Nanobody design against ribosomal protein eS24

The binder, a nanobody of 115 residues, covered a patch of strands on the small ribosomal subunit protein eS24 from Nitrososphaerota. The patch centred on a strand near the target's N-terminus and took in neighbouring strands, nearby loops and a tyrosine from a helix. It mixed aliphatic side chains with serines and charged residues. All structures and binding outcomes described here were predicted by computation, and none was measured.

Target sequence: MLLADLSIVSEFYNKLFRRRDVRMLVDYDGATPKKAELLRLIAEYLKVSEDRIAIVKVENLFGQHRLSVHCHVYDTVEDLKKYERKYVLRRQGVEVSGKAGQALGKVQA

Starting nanobody sequence: QVQLQESGGGLVQAGGSLRLSCAASGSISSNGVVTWYRQAPGKQREWVATMEGESKTNYASSVEGRFTLSRDNAKNTVYLQMNSLKPEDTAVYYCNLLQDRRQYWGQGTQVTVSS

Co-folded model of the target and the binder:
């Protein structure tokens, strides 16, 4: 049984930030996947660890049970922490330098 | 259930051209997404190009300007025209269709580019 309902629709390597800028389509059954589930599905599909992926934008397409997802896949976790916008990192519960953001992973939707 | 069949692969000298076909056993919907991937021995599968719906195309930077997608709805077929082929284009090319909440894969067609 294939669990992967994803397809890459564009990909571009950004040498400046050491990342792949990827747009994917995700077809889903039932309830719209939440962002944590989506992150897990994308990581599994791309064969990379979740901590190298930042989900930048999610758009729902016309009730077709299809999402358009824009994400950044960094070469390393350190690149992600270095280059990705802090807002995006906090939204995903990524620890942002030191202990100042200790509560970030617990303050979420 | 849709079945996909790739064809058009073969051996070609560098600088040559091939046209790959991805023929579907049923209709490709107007919002169907046809993607070509390739995989060389010992390497991860690589995204090559995607046709989203009937006209939106995107290409990997390594093939942009050399590869062109087109679609023939009467034949339920998407084509990948590959020009200016290089030895690094050598791989098994796979067609994928995302449609009706399902993915369908072909079995692949070998492309070999000799120097």
């Amino acid at each position: 049984m294939l669990l992967a309902d994803l397809s890459i629709v564009s990909e571009f390597y950004n040498k400046l930030f050491r990342r792949r800028d990827v747009r994917m389509l995700v077809d889903y059954d039932g309830a719209t996947p939440k962002k944590a589930e989506l992150l897990r599905l994308i990581a599994e599909y791309l064969k990379v660890s979740e901590d190298r992926i930042a989900i930048v934008k999610v758009e729902n397409l016309f009730g077709q049970h299809r999402l358009s997802v824009h994400c950044h896949v960094y070469d390393t976790v350190e690149d992600l922490k270095k280059y990705e916008r802090k807002y995006v990192l906090r939204r995903q519960g990524v620890e942002v330098s030191g202990k100042a953001g200790q509560a970030l992973g617990k303050v979420q939707a | 259930q849709v079945q996909l069949q790739e064809s058009g692969g073969g051996l070609v000298q560098a600088g040559g051209s091939l046209r790959l076909s991805c023929a579907a056993s049923g209709s490709i919907s107007s919002n169907g997404v046809v993607t070509w991937y390739r995989q060389a021995p010992g390497k991860q599968r690589e995204w090559v190009a995607t046709m989203e719906g009937e006209s939106k195309t995107n290409y990997a930077s390594s093939v942009e300007g050399r590869f062109t997608l087109s679609r023939d709805n009467a034949k339920n077929t998407v084509y990948l025209q590959m020009n200016s082929l290089k030895p690094e284009d050598t791989a098994v090319y796979y067609c994928n269709l995302l449609q009706d909440r399902r993915q369908y894969w072909g079995q692949g067609t070998q492309v070999t580019v000799s120097s």

Residues are numbered sequentially along each chain, not by an antibody scheme. Each step made one mutation in the working design, meaning the best design up to that point, and was judged against it.

Step 1. The first mutation put glycine in place of Asn58, a CDR2 residue that rested against the target's Ser10. The result was likely a much poorer binder than the starting design. No reliable pose emerged, so there were no new contacts to examine. Glycine has no side chain and loosens the backbone, and either effect could have weakened this part of the interface. Asn58 stayed.

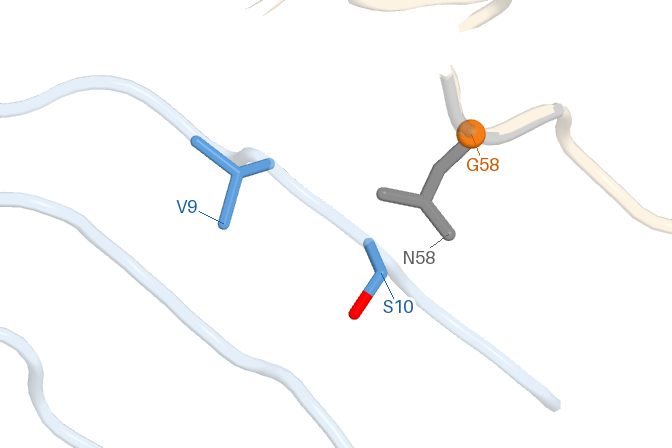
Glycine in place of Asn58, laid onto the earlier pose near target Val9 and Ser10, with the old side chain gray, the new residue orange and target residues blue. Throughout, dashed lines are the polar contacts of just the one model drawn; the text goes by what most predictions agree on, which may be fewer bonds.

Step 2. Asparagine went in place of Gln103, a CDR3 residue that hydrogen-bonded to the backbone of target Ala4 and Leu6. With this mutation, the binder was predicted to bind the target more strongly. Asn103 kept the bond to Leu6 and, instead of reaching Ala4, lay against Asp5 and hydrogen-bonded to it. The binder's Arg101 moved from target His65 onto Asp27, Tyr28 and Asp29, while its Val33 lost touch with target Leu25. A side chain one carbon shorter probably let CDR3 settle more closely along the strand. This variant became the working design.

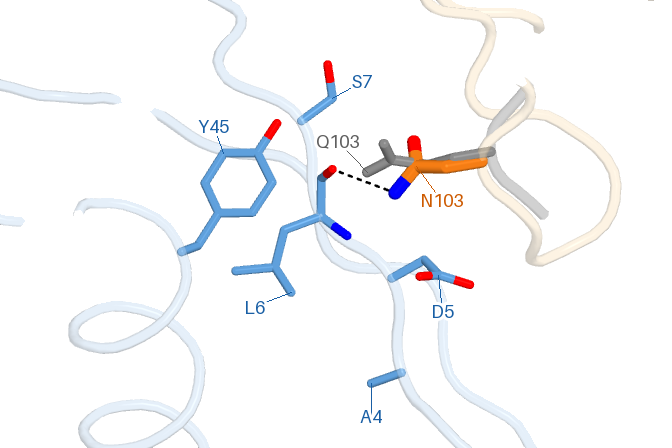
Asparagine in place of Gln103, with target Ala4, Asp5, Leu6, Ser7 and Tyr45.

Step 3. Aspartate was tried in place of Thr50, which sat in CDR2, hydrogen-bonded to the backbone of target Ile8 and touched Val9. It seemed from the prediction that this mutation was highly unfavorable to binding. The complex could not be modelled with confidence. Threonine offers a hydroxyl for the backbone and a methyl group for a nonpolar neighbour, whereas aspartate's side chain cannot normally donate a hydrogen bond and is costly to bury. That mismatch was a plausible cause, and Thr50 was retained.

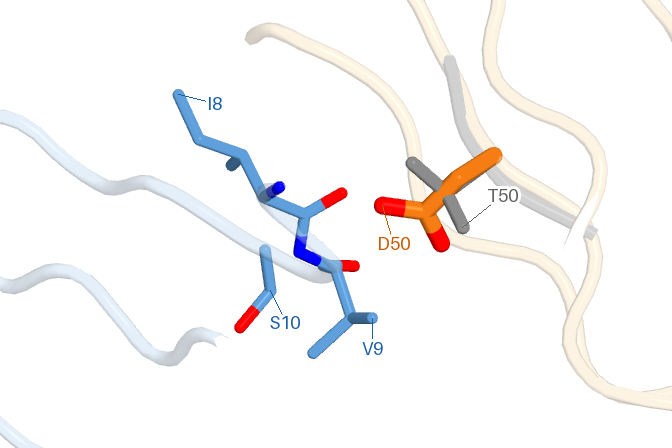
Aspartate in place of Thr50, laid onto the earlier pose beside target Ile8, Val9 and Ser10.

Step 4. Lysine in place of Glu52 reversed the charge of a CDR2 residue that formed a salt bridge with target Arg23 and leaned on Leu25. Modelling suggested that this hindered recognition of the target. Lys52 lay against Val9 and Leu25, and the salt bridge was gone. Elsewhere, the binder's Leu98 lost target Leu25, its Arg101 traded Tyr28 for His65, and its Lys56 was no longer close to the like-charged Arg23. A positive charge probably fitted poorly among aliphatic side chains with an arginine nearby. The mutation was dropped.

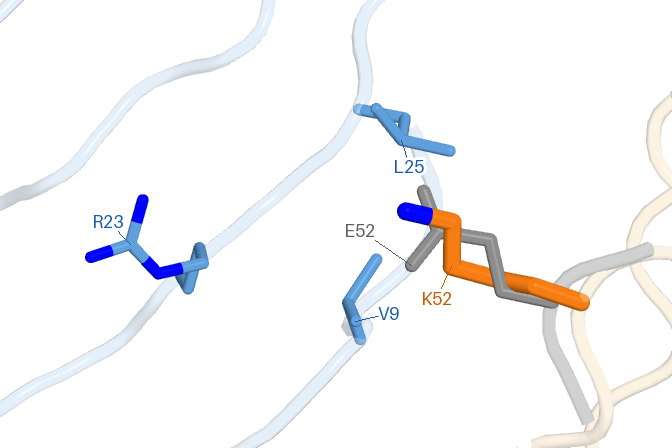
Lysine in place of Glu52, with target Val9, Arg23 and Leu25.

Step 5. Histidine was put in place of Arg102, a CDR3 residue that only grazed target Asp5. The variant was likely on par with the working design. His102 made the same marginal contact, and the neighbouring Arg101 shifted from target Tyr28 to His65. Although arginine could in principle have paired with the aspartate, its charge apparently contributed little here. The working design was left as it was.

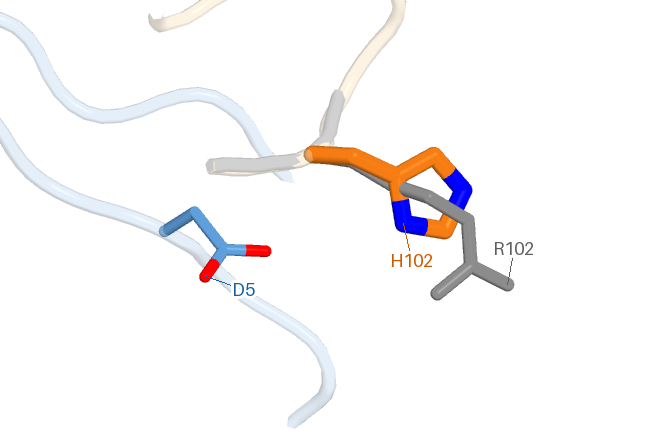
Histidine in place of Arg102, with target Asp5.

Step 6. Threonine went in place of Leu98, a CDR3 residue nestled against target Asp5, Leu6, Ser7, Leu25 and Asp27. Mutated this way, the binder was expected to bind less strongly. Thr98 merely brushed Ser7, Asp27 and Arg66. The binder also lost the hydrogen bonds from its Thr35 to Ser7 and from its Asn103 to the Leu6 backbone, along with the contact between its Arg101 and Asp27. The shorter, more polar side chain probably left a gap where leucine had bridged neighbouring strands. Leu98 was kept.

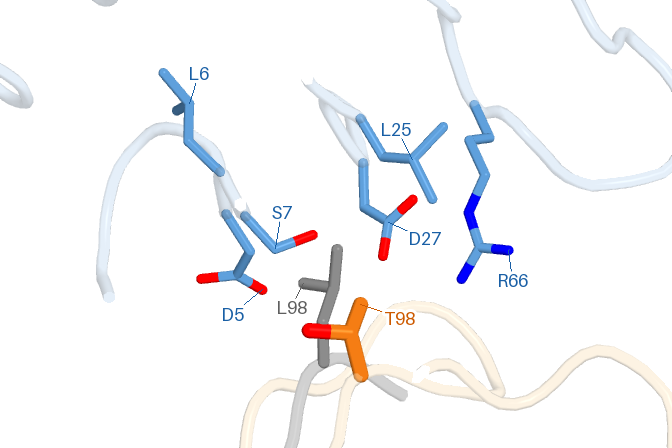
Threonine in place of Leu98, with target Asp5, Leu6, Ser7, Leu25, Asp27 and Arg66.

Step 7. Serine was tried in place of Asn31 in CDR1, which hydrogen-bonded to target Gln64 and, through its own backbone, to Arg66. This mutation appeared inconsequential for predicted binding. Ser31 kept the backbone bond to Arg66 but not the bond to Gln64, and the binder's Arg101 again exchanged Tyr28 for His65. The Gln64 bond was probably worth little, as is common where water can satisfy the same polar groups. The mutation was not carried forward.

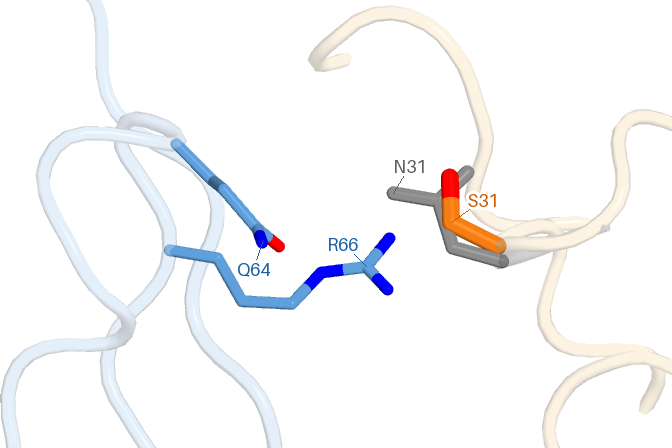
Serine in place of Asn31, with target Gln64 and Arg66.

Step 8. Isoleucine in place of Glu52 removed the charge from the CDR2 residue that paired with target Arg23 and touched Leu25. Modelling suggested that this enhanced recognition of the target. Ile52 gave up both contacts and sat against Val9. The binder's Arg101 gained His65, but that had also happened in variants that did not improve. The likelier explanation was that a compact hydrophobic side chain suited Val9 well enough to outweigh the salt bridge. This also implied that lysine had suffered from more than the loss of that bridge. The variant, carrying both Ile52 and Asn103, became the working design.

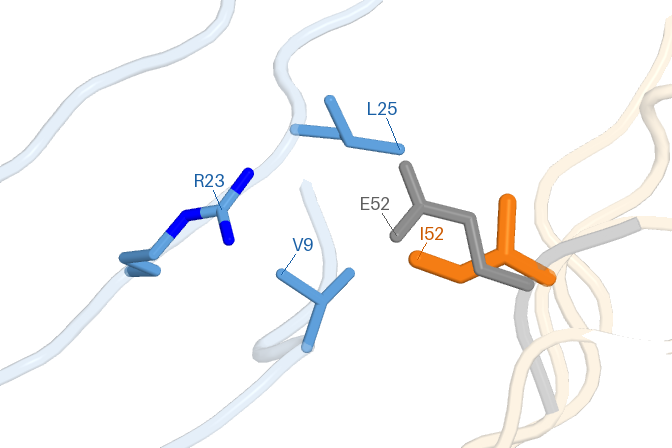
Isoleucine in place of Glu52, with target Val9, Arg23 and Leu25.

Step 9. Phenylalanine went in place of Asn58, which by then hydrogen-bonded to the backbone of target Val9 as well as resting on Ser10. This was likely a far poorer binder than the working design. Phe58 touched Val9 but had no side-chain group able to bond to it. The binder also lost the hydrogen bond from its Tyr37 to the Ile8 backbone and the one from its Asn103 backbone to Asp5. The ring may have pushed the binder out of alignment with the strand, and it was not adopted.

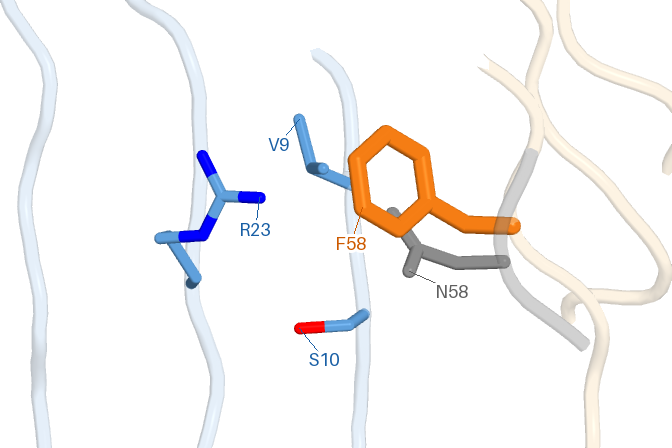
Phenylalanine in place of Asn58, with target Val9, Ser10 and Arg23.

Step 10. Asparagine was put in place of Leu98, the CDR3 residue lying across target Asp5, Leu6, Ser7, Leu25 and Asp27. With this change, the binder was predicted to bind much less strongly. Asn98 hydrogen-bonded to Ser7, while the binder's Thr35 lost its own bond to that serine. A backbone bond to Asp5 passed from the binder's Asn103 to its Arg102. Asparagine is close to leucine in shape, so the result pointed to a need for nonpolar packing that a new hydrogen bond could not meet. Leu98 stayed.

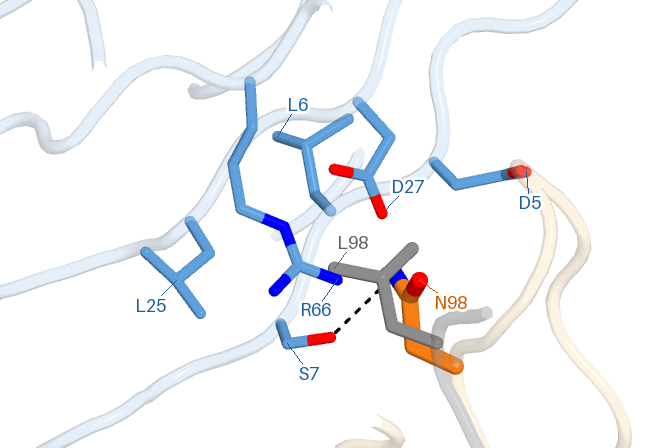
Asparagine in place of Leu98, with target Asp5, Leu6, Ser7, Leu25, Asp27 and Arg66.

Step 11. Tyrosine was tried in place of Asn58, the CDR2 partner of target Ser10 and the Val9 backbone. It seemed from the prediction that this was very unfavorable to binding. Like phenylalanine, Tyr58 lay against Val9 without bonding to it, and the binder's Tyr37 lost its bond to the Ile8 backbone. The hydroxyl was presumably too far out on the ring to stand in for the amide. Taken with the glycine result, this suggested that the position needed a short polar side chain, and Asn58 remained.

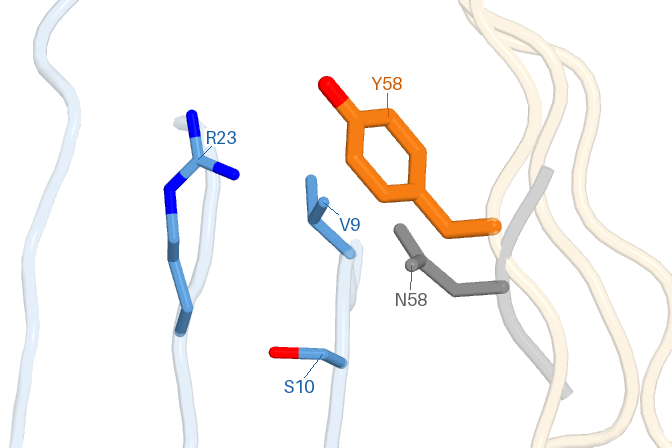
Tyrosine in place of Asn58, with target Val9, Ser10 and Arg23.

Step 12. Methionine went in place of Arg102, at the fringe of the interface beside target Asp5. Modelling suggested that this did not appreciably affect recognition of the target. Met102 also made only glancing contact with Asp5, and nothing changed elsewhere. With arginine, histidine and methionine faring alike, this side chain probably faced mostly into solvent. The working design kept Arg102.

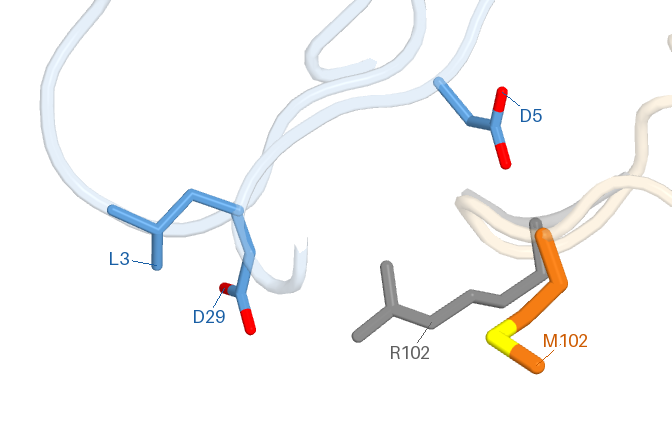
Methionine in place of Arg102, with target Leu3, Asp5 and Asp29.

Step 13. Arginine was put in place of Asn103, which lay against target Asp5, bonded to it through its own backbone, and also bonded to the backbone of Leu6. The variant was likely a much poorer binder than the working design. It gave no dependable pose, so the contacts could not explain the result. The nearby aspartate might have welcomed a positive charge, but arginine was probably too long for a position where asparagine had already outdone glutamine. The mutation was discarded.

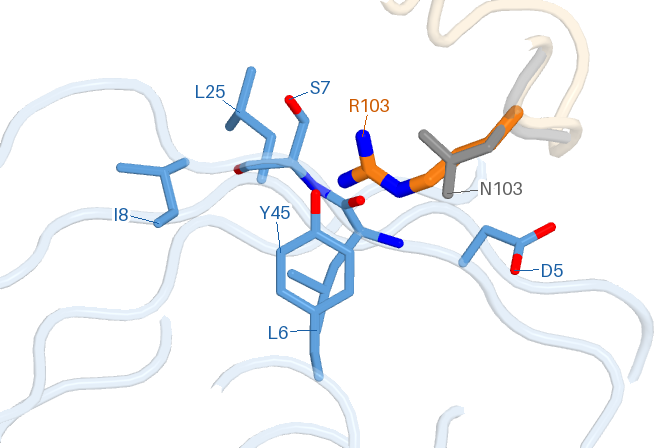
Arginine in place of Asn103, laid onto the earlier pose among target Asp5, Leu6, Ser7, Ile8, Leu25 and Tyr45.

Step 14. Threonine went in place of Asn103, the CDR3 residue held against target Asp5 and the Leu6 backbone. So mutated, the binder was expected to bind about as strongly as before. Thr103 preserved the packing and the backbone bond with Asp5 but did not bond to Leu6. A short side chain that allowed a close approach to Asp5 therefore seemed to matter more than the Leu6 bond. With no clear gain, Asn103 was kept.

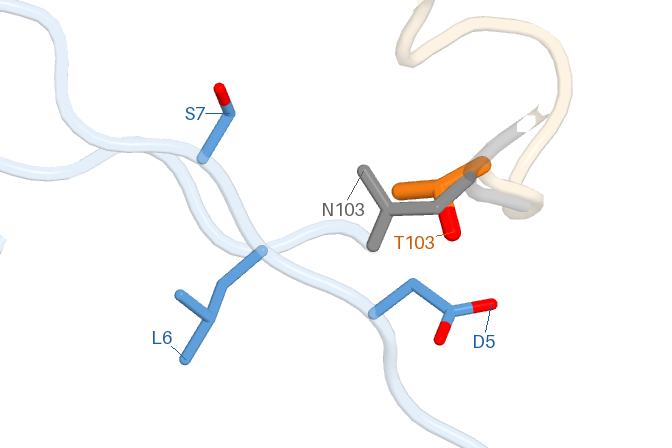
Threonine in place of Asn103, with target Asp5, Leu6 and Ser7.

Step 15. Phenylalanine was tried in place of Ile52, the CDR2 residue that sat against target Val9. This mutation appeared strongly unfavorable to predicted binding. Phe52 found no lasting contact with the target, and the binder's Leu98 lost touch with target Leu6. Hydrophobicity alone was evidently not enough, and the large, flat ring probably could not fit where the branched isoleucine had. Ile52 was retained.

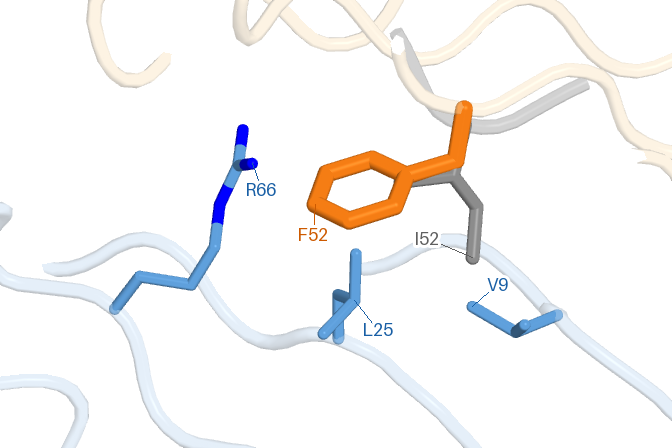
Phenylalanine in place of Ile52, with target Val9, Leu25 and Arg66.

Step 16. Arginine went in place of Leu98, whose contacts ran from target Asp5, Leu6 and Ser7 across to Leu25 and Asp27. Modelling suggested that this severely hindered recognition of the target. No trustworthy arrangement of the complex was found. Despite the aspartates bordering the site, a long charged side chain was probably a poor match for this space, in keeping with the results for threonine and asparagine. Leu98 was left in place.

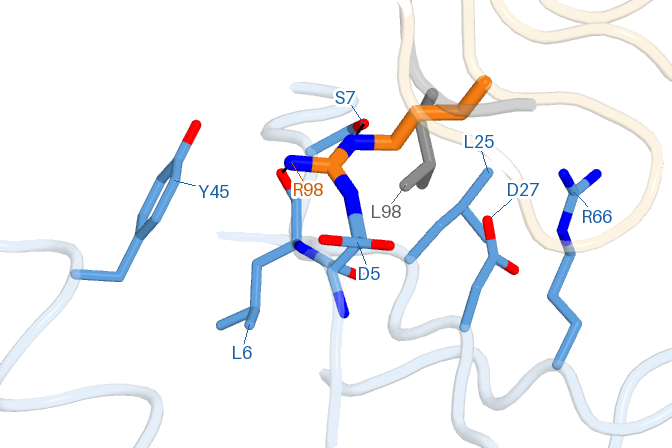
Arginine in place of Leu98, laid onto the earlier pose among target Asp5, Leu6, Ser7, Leu25, Asp27, Tyr45 and Arg66.

The best design overall was the one reached at step 8, with asparagine in place of Gln103 and isoleucine in place of Glu52. It was predicted to be a far better binder than the starting design, although confidence in its modelled interface was only moderate.

Final nanobody sequence: QVQLQESGGGLVQAGGSLRLSCAASGSISSNGVVTWYRQAPGKQREWVATMIGESKTNYASSVEGRFTLSRDNAKNTVYLQMNSLKPEDTAVYYCNLLQDRRNYWGQGTQVTVSS

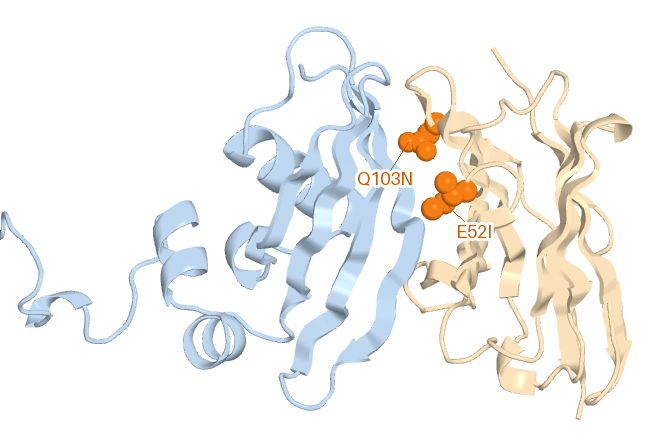
The whole final complex, with the target pale blue, the binder pale orange and the side chains that differ from the start shown as orange spheres.

The predictions favored a binder that followed the target's strand from Asp5 to Glu11 closely, bonding to its backbone and packing against its side chains. On the binder, they favored leucine at 98 to span Leu6 and Leu25, threonine at 50 and asparagine at 58 to meet the backbone of Ile8 and Val9, a compact aliphatic residue such as isoleucine at 52 against Val9, and a short polar residue, asparagine or threonine, at 103 beside Asp5.

Other binder residues contributed to the modelled interface but were never mutated, so their importance was untested. Thr35 bonded to target Ser7, Tyr37 bonded to Ile8 and Tyr45, Trp47 covered Ile8 through Glu11, and Arg101 formed a salt bridge with Asp29. Binder positions 31 and 102 tolerated the replacements tried and gained nothing from them.

The predictions disfavored polar or charged residues at 98, aspartate at 50, lysine or phenylalanine at 52, glycine or aromatic rings at 58, and arginine at 103. Across this surface, a close fit to the strand appeared to count for more than added bulk or a charge chosen to match a nearby target residue.